# Design review: a minibinder against a Prevotellaceae periplasmic heavy metal sensor

The target is a periplasmic heavy metal sensor from a Prevotellaceae bacterium.

Target sequence: MSMKTYKRLNWLQRATCAIVIMVAAMAGMYAQPKGERFSPEQFRVHLEGYISHEAGLTASEGKAFFPLFHEMKEKQHKLQDKIFRLKRNGPASNASDKDFATAVLNIKSLEVKKAELEEQYYKKMCKAIPARKVYLAMKAEDRFHRKMLRDFKRRGSRK

Starting binder sequence: MELEERILRRISPELGLTEYNQDIVRRFFRLRREKRAEEGEESEEEEEEELEELALLLALILAFHPPNPDDEVIEAAEEAAA

Backbone model:
Amino acid sequence: MSMKTYKRLNWLQRATCAIVIMVAAMAGMYAQPKGERFSPEQFRVHLEGYISHEAGLTASEGKAFFPLFHEMKEKQHKLQDKIFRLKRNGPASNASDKDFATAVLNIKSLEVKKAELEEQYYKKMCKAIPARKVYLAMKAEDRFHRKMLRDFKRRGSRK
Amino acid sequence: MELEERILRRISPELGLTEYNQDIVRRFFRLRREKRAEEGEESEEEEEEELEELALLLALILAFHPPNPDDEVIEAAEEAAA
């Protein structure tokens, strides 16, 4: 097994654990009749409800916070997709050293842009609602992710 | 596989998945297929319905989470292994 195979297996192992935890979490959060499509709106409502409860957001605070939260995520995803496509469509193997330098720096510039975008949105969030609640919302999102991943793993462990 | 691509084509437009997120779902399909081949899993009909539910859940998490899942997956995998 090569270094590439080891890295790929490790990443895939992590993804499998995440999926197992998600299924278990969905069983506890999301009850749907057999055959009905999973609803992105229901997932969004559940995520927002969890964050609001854990951070103590009022209704008006949620209306100010969640548009910024989702807009930030959407823009981050677009930047990450650009980075992905640049890595996939990199220079030909016989390209010049200058072409490789340009490719590397273009990717790193987008990574910086993504981090700056995140900072700008958190500044907006701290102006829109109390910064204490922004901090709590950030931690609540982390707990939501870990709860979903943990619950998914427990379902997979019974196999 | 044709089943896996059919599922991905069905869920991707609904969720607006980026190419990056679609690539992650494809990697999940490959890992699951490899693990099930090692274990000798059976029922194809139950597997298709289960596979689509799992893929949809993963796609939703990717759509609502930061686009750097390696750090989150590492933390969660370590907790799940404990």
């Amino acid at each position: 097994m090569s270094m590439k195979t080891y890295k790929r297996l490790n990443w895939l192992q992590r993804a499998t654990c995440a999926i197992v935890i998600m299924v278990a979490a969905m069983a506890g959060m999301y009850a749907q009749p057999k055959g009905e499509r999973f609803s992105p709106e229901q997932f969004r409502v559940h995520l927002e409800g969890y964050i609001s409860h854990e951070a103590g957001l009022t209704a008006s605070e949620g209306k100010a916070f969640f548009p910024l939260f989702h807009e930030m995520k959407e823009k981050q995803h677009k930047l990450q997709d650009k980075i992905f496509r640049l890595k996939r469509n990199g220079p030909a193997s016989n390209a010049s050293d200058k072409d490789f330098a340009t490719a590397v720096l273009n990717i790193k510039s987008l990574e910086v842009k993504k981090a700056e975008l995140e900072e700008q949105y958190y500044k907006k969030m701290c102006k829109a609602i109390p910064a204490r609640k922004v901090y709590l919302a950030m931690k609540a999102e982390d707990r939501f992710h870990r709860k979903m991943l943990r619950d998914f793993k427990r379902r997979g462990s019974r196999k | 596989m044709e089943l896996e691509e059919r599922i991905l084509r069905r869920i991707s437009p609904e969720l607006g998945l980026t190419e990056y997120n679609q690539d992650i779902v494809r990697r999940f399909f490959r890992l699951r297929r490899e693990k099930r081949a090692e274990e000798g899993e059976e029922s194809e009909e139950e597997e298709e319905e289960e596979l689509e539910e799992l893929a949809l859940l993963l796609a939703l998490i990717l759509a609502f989470h930061p686009p750097n899942p390696d750090d989150e997956v590492i933390e969660a995998a370590e907790e799940a292994a404990a």

Every structure and every effect on binding here is computed rather than measured, and reflects how a predictive model judges the interface.

## Step 1: E49I and L54I

Two residues in binder helix 3 become isoleucine. E49 has no consistent target contact, while L54 rests against target F152. The pair is predicted to be harmful, and the model cannot place the variant reliably. Isoleucine branches close to the backbone and may suit this helix poorly, but neither substitution is tested alone. The starting design remains the running best.

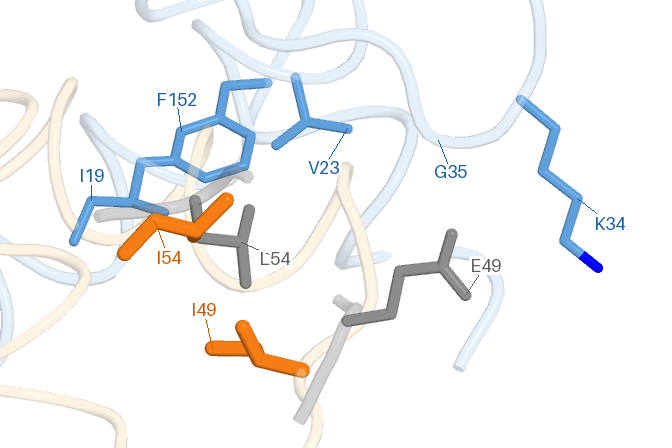
L54I and E49I overlaid on the earlier pose, with old side chains in gray, new ones in orange and target residues, including K34, G35 and F152, in blue. Throughout, dashed lines are the polar contacts of just the one model drawn; the text counts only contacts that most of the models share.

## Step 2: E19R

This substitution reverses a charge in binder helix 2. E19 forms a salt bridge with target R88, touches F84 and R85, and makes a backbone hydrogen bond with the similarly charged D81. The variant is predicted to bind more weakly and is dropped. No dependable pose emerges. Repulsion from the two target arginines probably outweighs any relief from removing an acid beside D81.

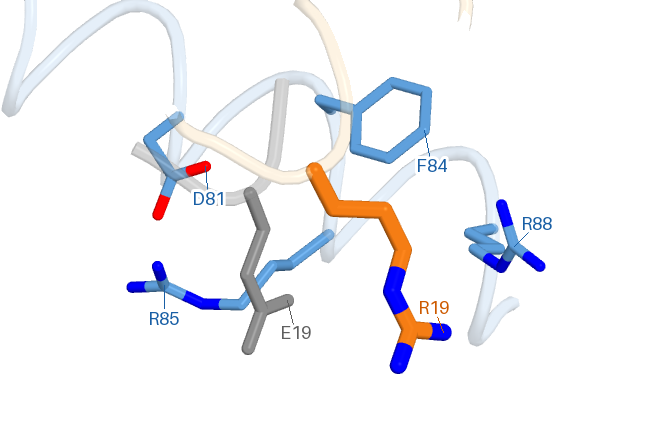
E19R with target D81, F84, R85 and R88.

## Step 3: E19Q

The same glutamate, set among target D81, F84, R85 and R88, becomes its neutral amide counterpart. This is predicted to weaken binding, so E19 stays. Q19 keeps only the F84 contact, the pose shifts, and binder Y20 and H65 lose their hydrogen bonds to the target. Since the side chain's size hardly changes, the negative charge itself seems to help position the binder.

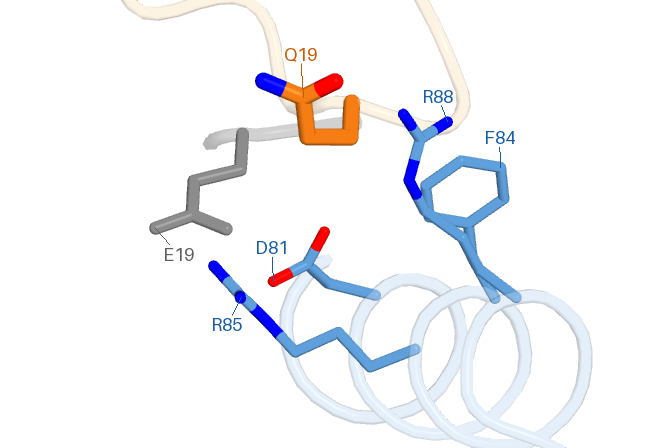
E19Q with target D81, F84, R85 and R88.

## Step 4: L57Q

A leucine in binder helix 3 with no steady target partner becomes glutamine. The substitution is predicted to be helpful and enters the running best. Q57 lies against target F38, F152 and R155 and hydrogen-bonds to D151, while binder I61 gains contact with F152. Glutamine plausibly suits this mixed patch because its methylene groups can meet the aromatic rings while its amide reaches charged neighbors.

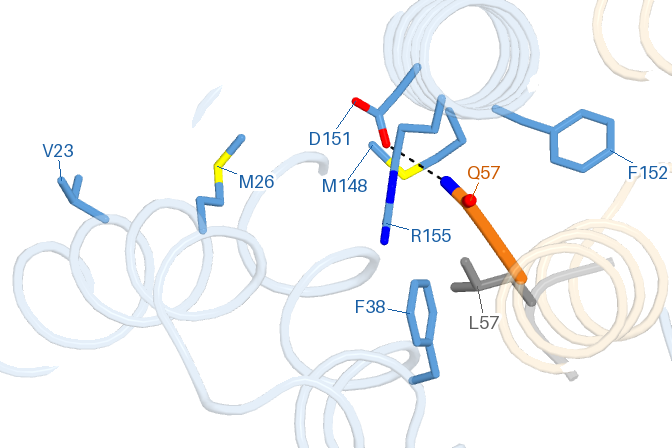
L57Q with target F38, D151, F152 and R155.

## Step 5: L56F

Binder L56, also in helix 3, touches target F38 and is enlarged to phenylalanine. By the model, the variant is far less likely to bind, and L56 is kept. The complex has no trustworthy pose. Although two aromatic rings can pair well, there may be too little room here for a larger, more rigid side chain.

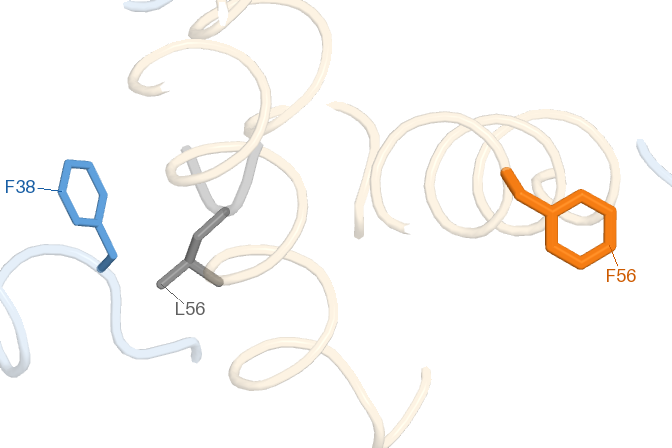
L56F overlaid on the earlier pose, with target F38.

## Step 6: P67N

P67, in the binder loop between helices 3 and 4, contacts target Q76. Replacing it with asparagine is predicted to strengthen binding, and P67N joins L57Q in the running best. N67 only grazes target Q76, K114 and E118, while binder P66 gains contact with target H145. Such light contacts explain little, so the benefit may come from releasing proline's constraint on the loop.

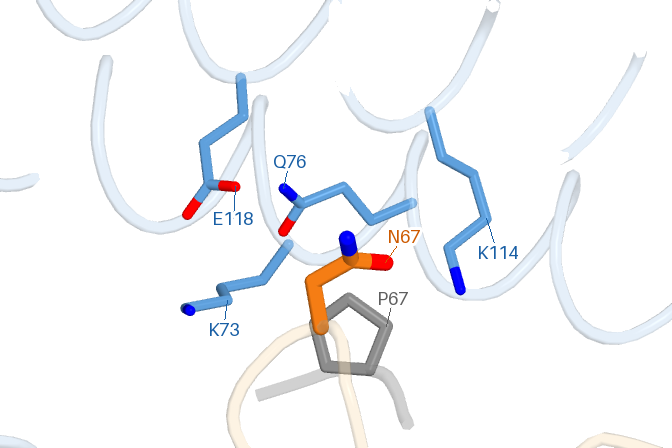
P67N with target K73, Q76, K114 and E118.

## Step 7: Y20W and L54F

Both substitutions add bulk to the binder. Y20 in helix 2 touches target Q80 and F84 and has a backbone hydrogen bond with D81; L54 in helix 3 meets target F152, R155 and G156. The pair is predicted to weaken binding and is discarded. Both new rings keep the old partners, but binder Q57 loses its hydrogen bond to target D151, and binder R32 loses its bond to the G156 backbone. The extra volume may displace these neighbors, though the two substitutions cannot be separated.

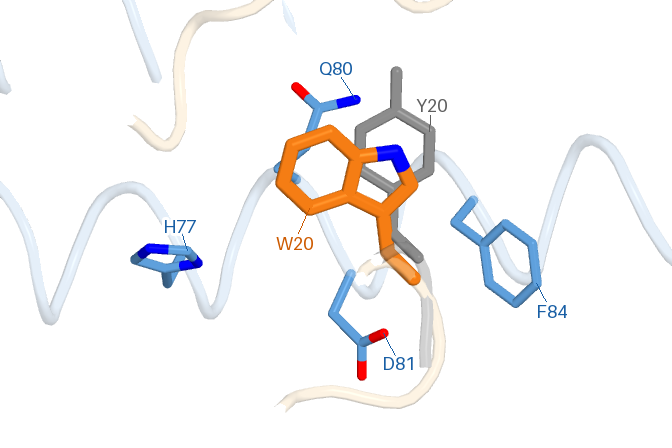
Y20W with target H77, Q80, D81 and F84.

## Step 8: A77I

A77 in binder helix 4 just brushes target F152. Isoleucine here is predicted to be very harmful, so alanine stays. The model finds no reliable arrangement for the complex. A bulky, branched side chain may crowd either F152 or the binder's own helices, since a light contact need not mean there is space to fill.

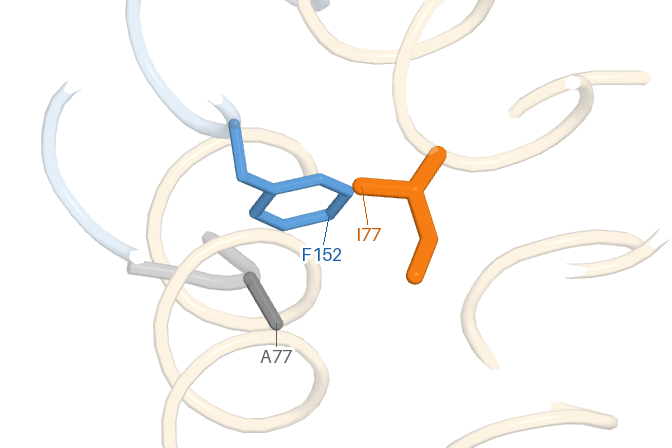
A77I overlaid on the earlier pose, with target F152.

## Step 9: R36E and E41Q

This step reverses the charge of R36 in binder helix 2 and neutralizes E41 in the following loop. Neither has a persistent target contact. The variant is predicted to bind much more weakly and is set aside. It cannot be positioned with confidence, and the known contacts do not explain the loss.

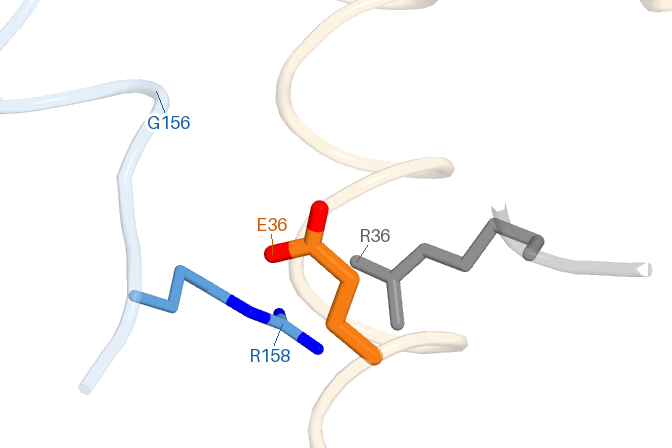
R36E overlaid on the earlier pose, with target G156 and R158.

## Step 10: R36Q

Binder R36, still without a steady target partner, is changed alone to neutral glutamine. This is predicted to weaken binding sharply, and the running best stands. The pose is again uncertain. Both variants lacking this arginine fare badly, which suggests that it supports the binder's fold or charge balance in a way the interface contacts do not reveal.

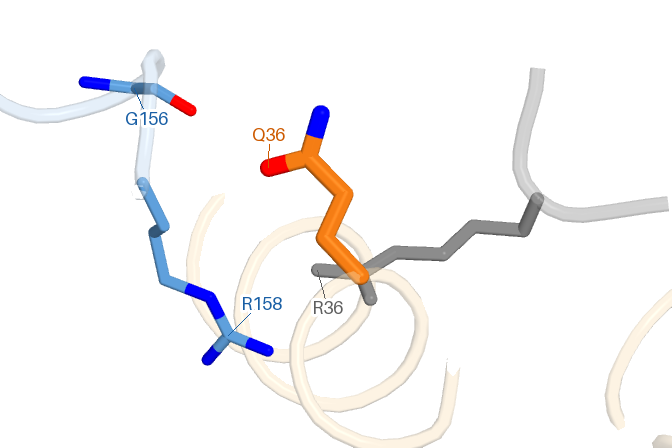
R36Q overlaid on the earlier pose, with target G156 and R158.

## Step 11: E19D and D70N

Binder E19 is shortened, and D70 in helix 4 loses its charge. E19 now forms its salt bridge with target R85 and still contacts D81 and F84; D70 has no regular partner. The combination is predicted to be harmful and is not kept. D19 preserves those interactions and N70 adds none, while binder Q57 loses touch with target R155. Glutamate's longer reach may matter, but D70N could equally be responsible.

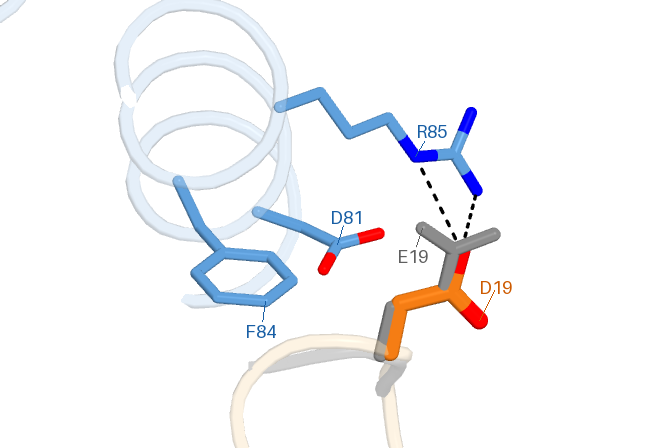
E19D with target D81, F84 and R85.

## Step 12: Q57D

Binder Q57 now hydrogen-bonds to target D151 and R155 and lies against F152 and R155. With aspartate in its place, the design is predicted to bind far more weakly, so glutamine is retained. D57 makes only a salt bridge with R155, and binder F28 also loses contact with F152. The shorter acid probably covers the ring poorly and repels D151, costs that the new salt bridge does not appear to repay.

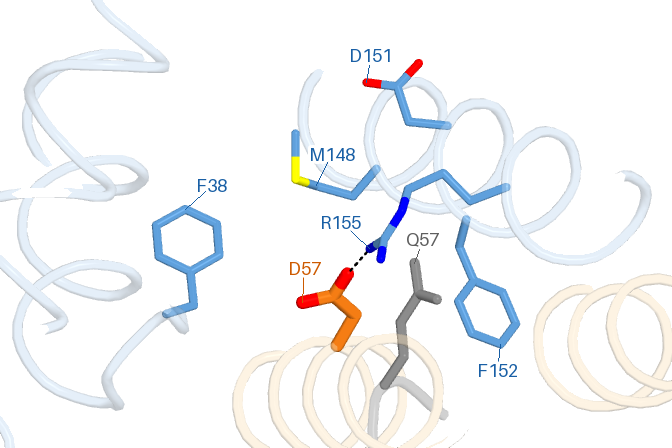
Q57D with target F38, D151, F152 and R155.

## Step 13: P66Y

Tyrosine replaces P66, a binder loop residue touching target E141 and H145. The substitution is predicted to be harmless but offers no gain, and the running best keeps proline. Y66 contacts target K73 and E118 instead, apparently trading one set of partners for another of similar value.

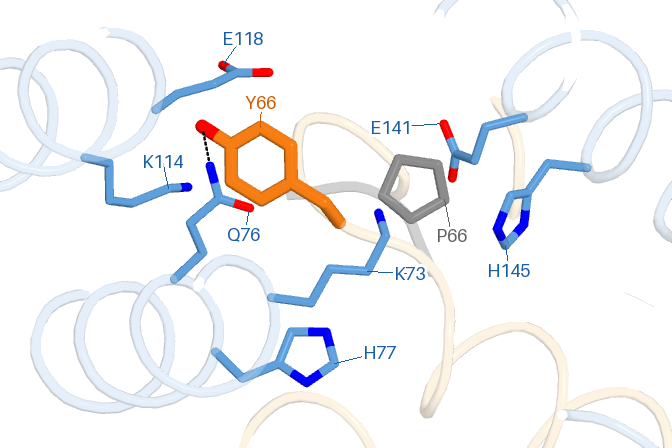
P66Y with target K73, E118, E141 and H145.

## Step 14: A63V and H65F

Both binder positions become more hydrophobic. A63, near the end of helix 3, lightly touches target H77, and H65 in the adjoining loop makes a backbone hydrogen bond with that same residue. The variant is predicted to bind more tightly, and both substitutions are carried forward.

F65 settles among target F43, L47, E141, F144 and H145, while V63 takes up a backbone hydrogen bond with H77. Binder Q57 loses its interactions with target R155. Burying a phenyl ring in this largely nonpolar pocket is a plausible source of the gain, but no variant separates it from the effect of valine.

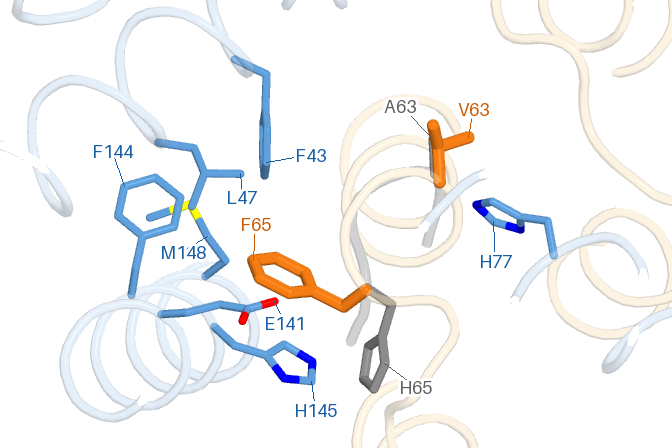
H65F and A63V with target F43, L47, H77, E141, F144 and H145.

## Step 15: N68I

N68, in the same binder loop, rests against target H145 and hydrogen-bonds to it. Isoleucine here is predicted to strengthen binding and becomes part of the running best. I68 touches both H145 and L149 of the target. New hydrogen bonds also link binder N21, P66 and N67 to target H77, K114 and Q76, respectively, although V63 loses its bond to H77. Broader nonpolar contact and a resettled loop seem to outweigh the lost hydrogen bonds.

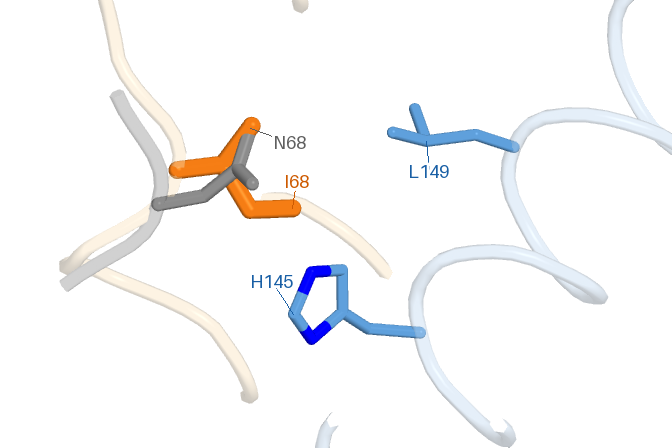
N68I with target H145 and L149.

## Step 16: Y20R and K35S

Both substitutions lie in binder helix 2. Y20 meets target Q80 and F84 and has its backbone hydrogen bond with D81, while K35 has no lasting contact. Predicted binding is about the same, and neither is adopted. R20 keeps the tyrosine's partners, and S35 finds none. Arginine's long stem and flat tip may stand in for the ring, and a backbone bond needs no particular side chain.

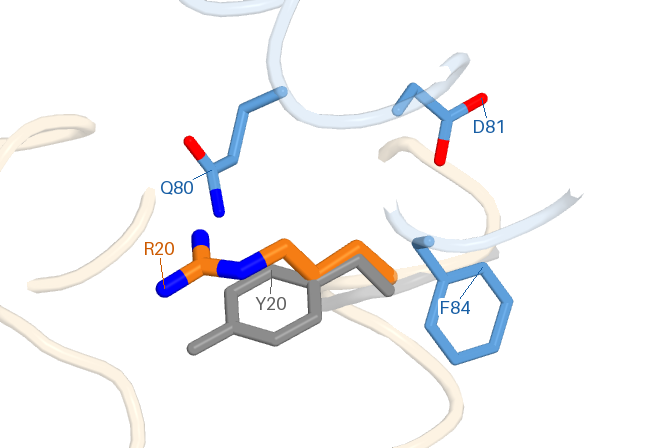
Y20R with target Q80, D81 and F84.

## Step 17: E53Q

E53 in binder helix 3 forms a salt bridge with target R155. Neutralizing it to glutamine is predicted to make little difference, and the running best is unchanged. Q53 instead hydrogen-bonds to the backbone of target E36 and touches R37. These contacts with a target loop may compensate for the missing charge pair.

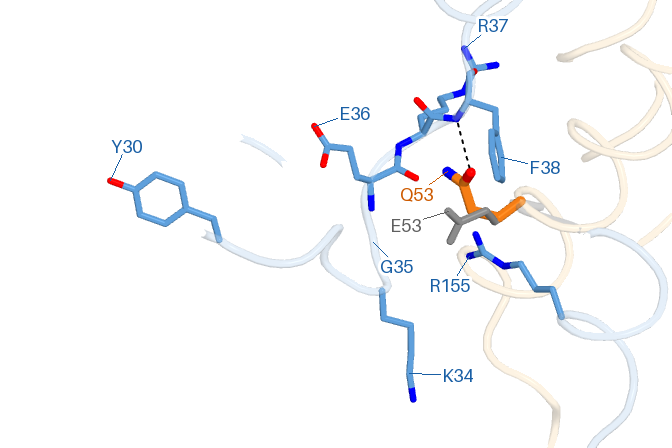
E53Q with target E36, R37 and R155.

## Step 18: D23Y

D23 in binder helix 2 lies against target F84 and is replaced by tyrosine. The change is predicted to be neutral and is not carried forward. Y23 still touches only F84, so the larger ring seems to find no additional surface to use.

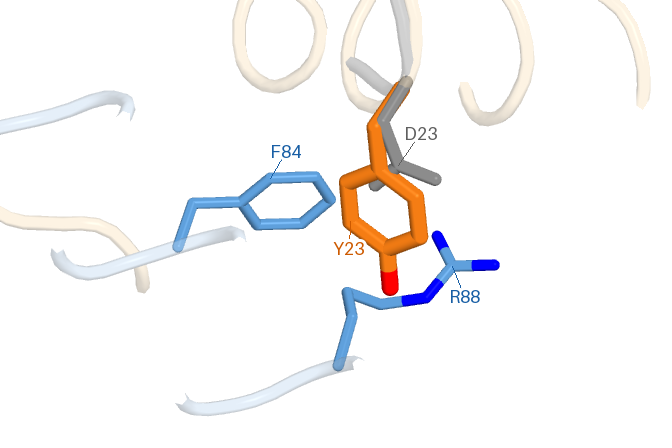
D23Y with target F84 and R88.

## The design with L57Q, A63V, H65F, P67N and N68I

The overall best is the design from step 15. By the model, it is far more likely to bind than the starting design, and its interface is predicted with confidence.

Final binder sequence: MELEERILRRISPELGLTEYNQDIVRRFFRLRREKRAEEGEESEEEEEEELEELALQLALILVFFPNIPDDEVIEAAEEAAA

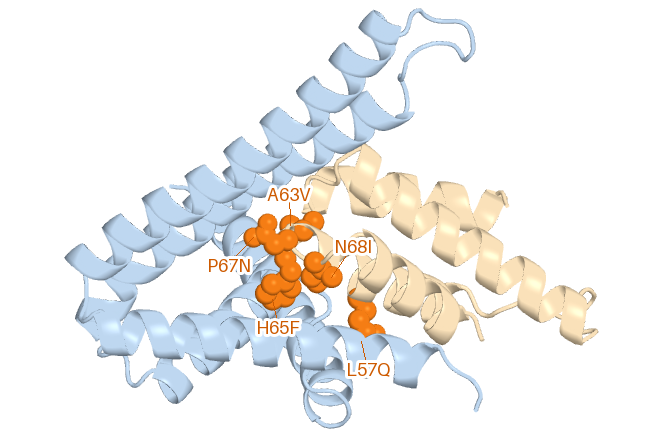
The whole final complex, with the target in pale blue, the binder in pale orange and the side chains that differ from the start as orange spheres.

## What this target wants from a binder

The predictions favor nonpolar contact from binder helix 3 and the loop after it. Binder L60 and F64 cover the region around target F43, F65 (introduced together with V63) occupies the pocket by L47 and F144, and I68 spans H145 and L149. Within that loop, asparagine is preferred to proline at 67, where it ends up hydrogen-bonded to target Q76 and K114. Target F152 is surrounded by binder F28, L54, Q57, L58, A76 and A80, and at 57 glutamine is favored over both leucine and aspartate.

On helix 2, the model prefers glutamate at 19, facing target R85 and R88, and arginine at 36. In the final complex, binder R36 lies against target R158 despite their like charges, and E41 forms a salt bridge with it, so positions that look idle in one pose deserve caution.

The predictions argue against extra bulk at binder positions 56 and 77, enlarging 20 and 54 together, placing aspartate at 57, and removing the charge at 19 or 36. They tolerate P66Y, E53Q, D23Y and the pairing of Y20R with K35S, but none of these is expected to tighten binding.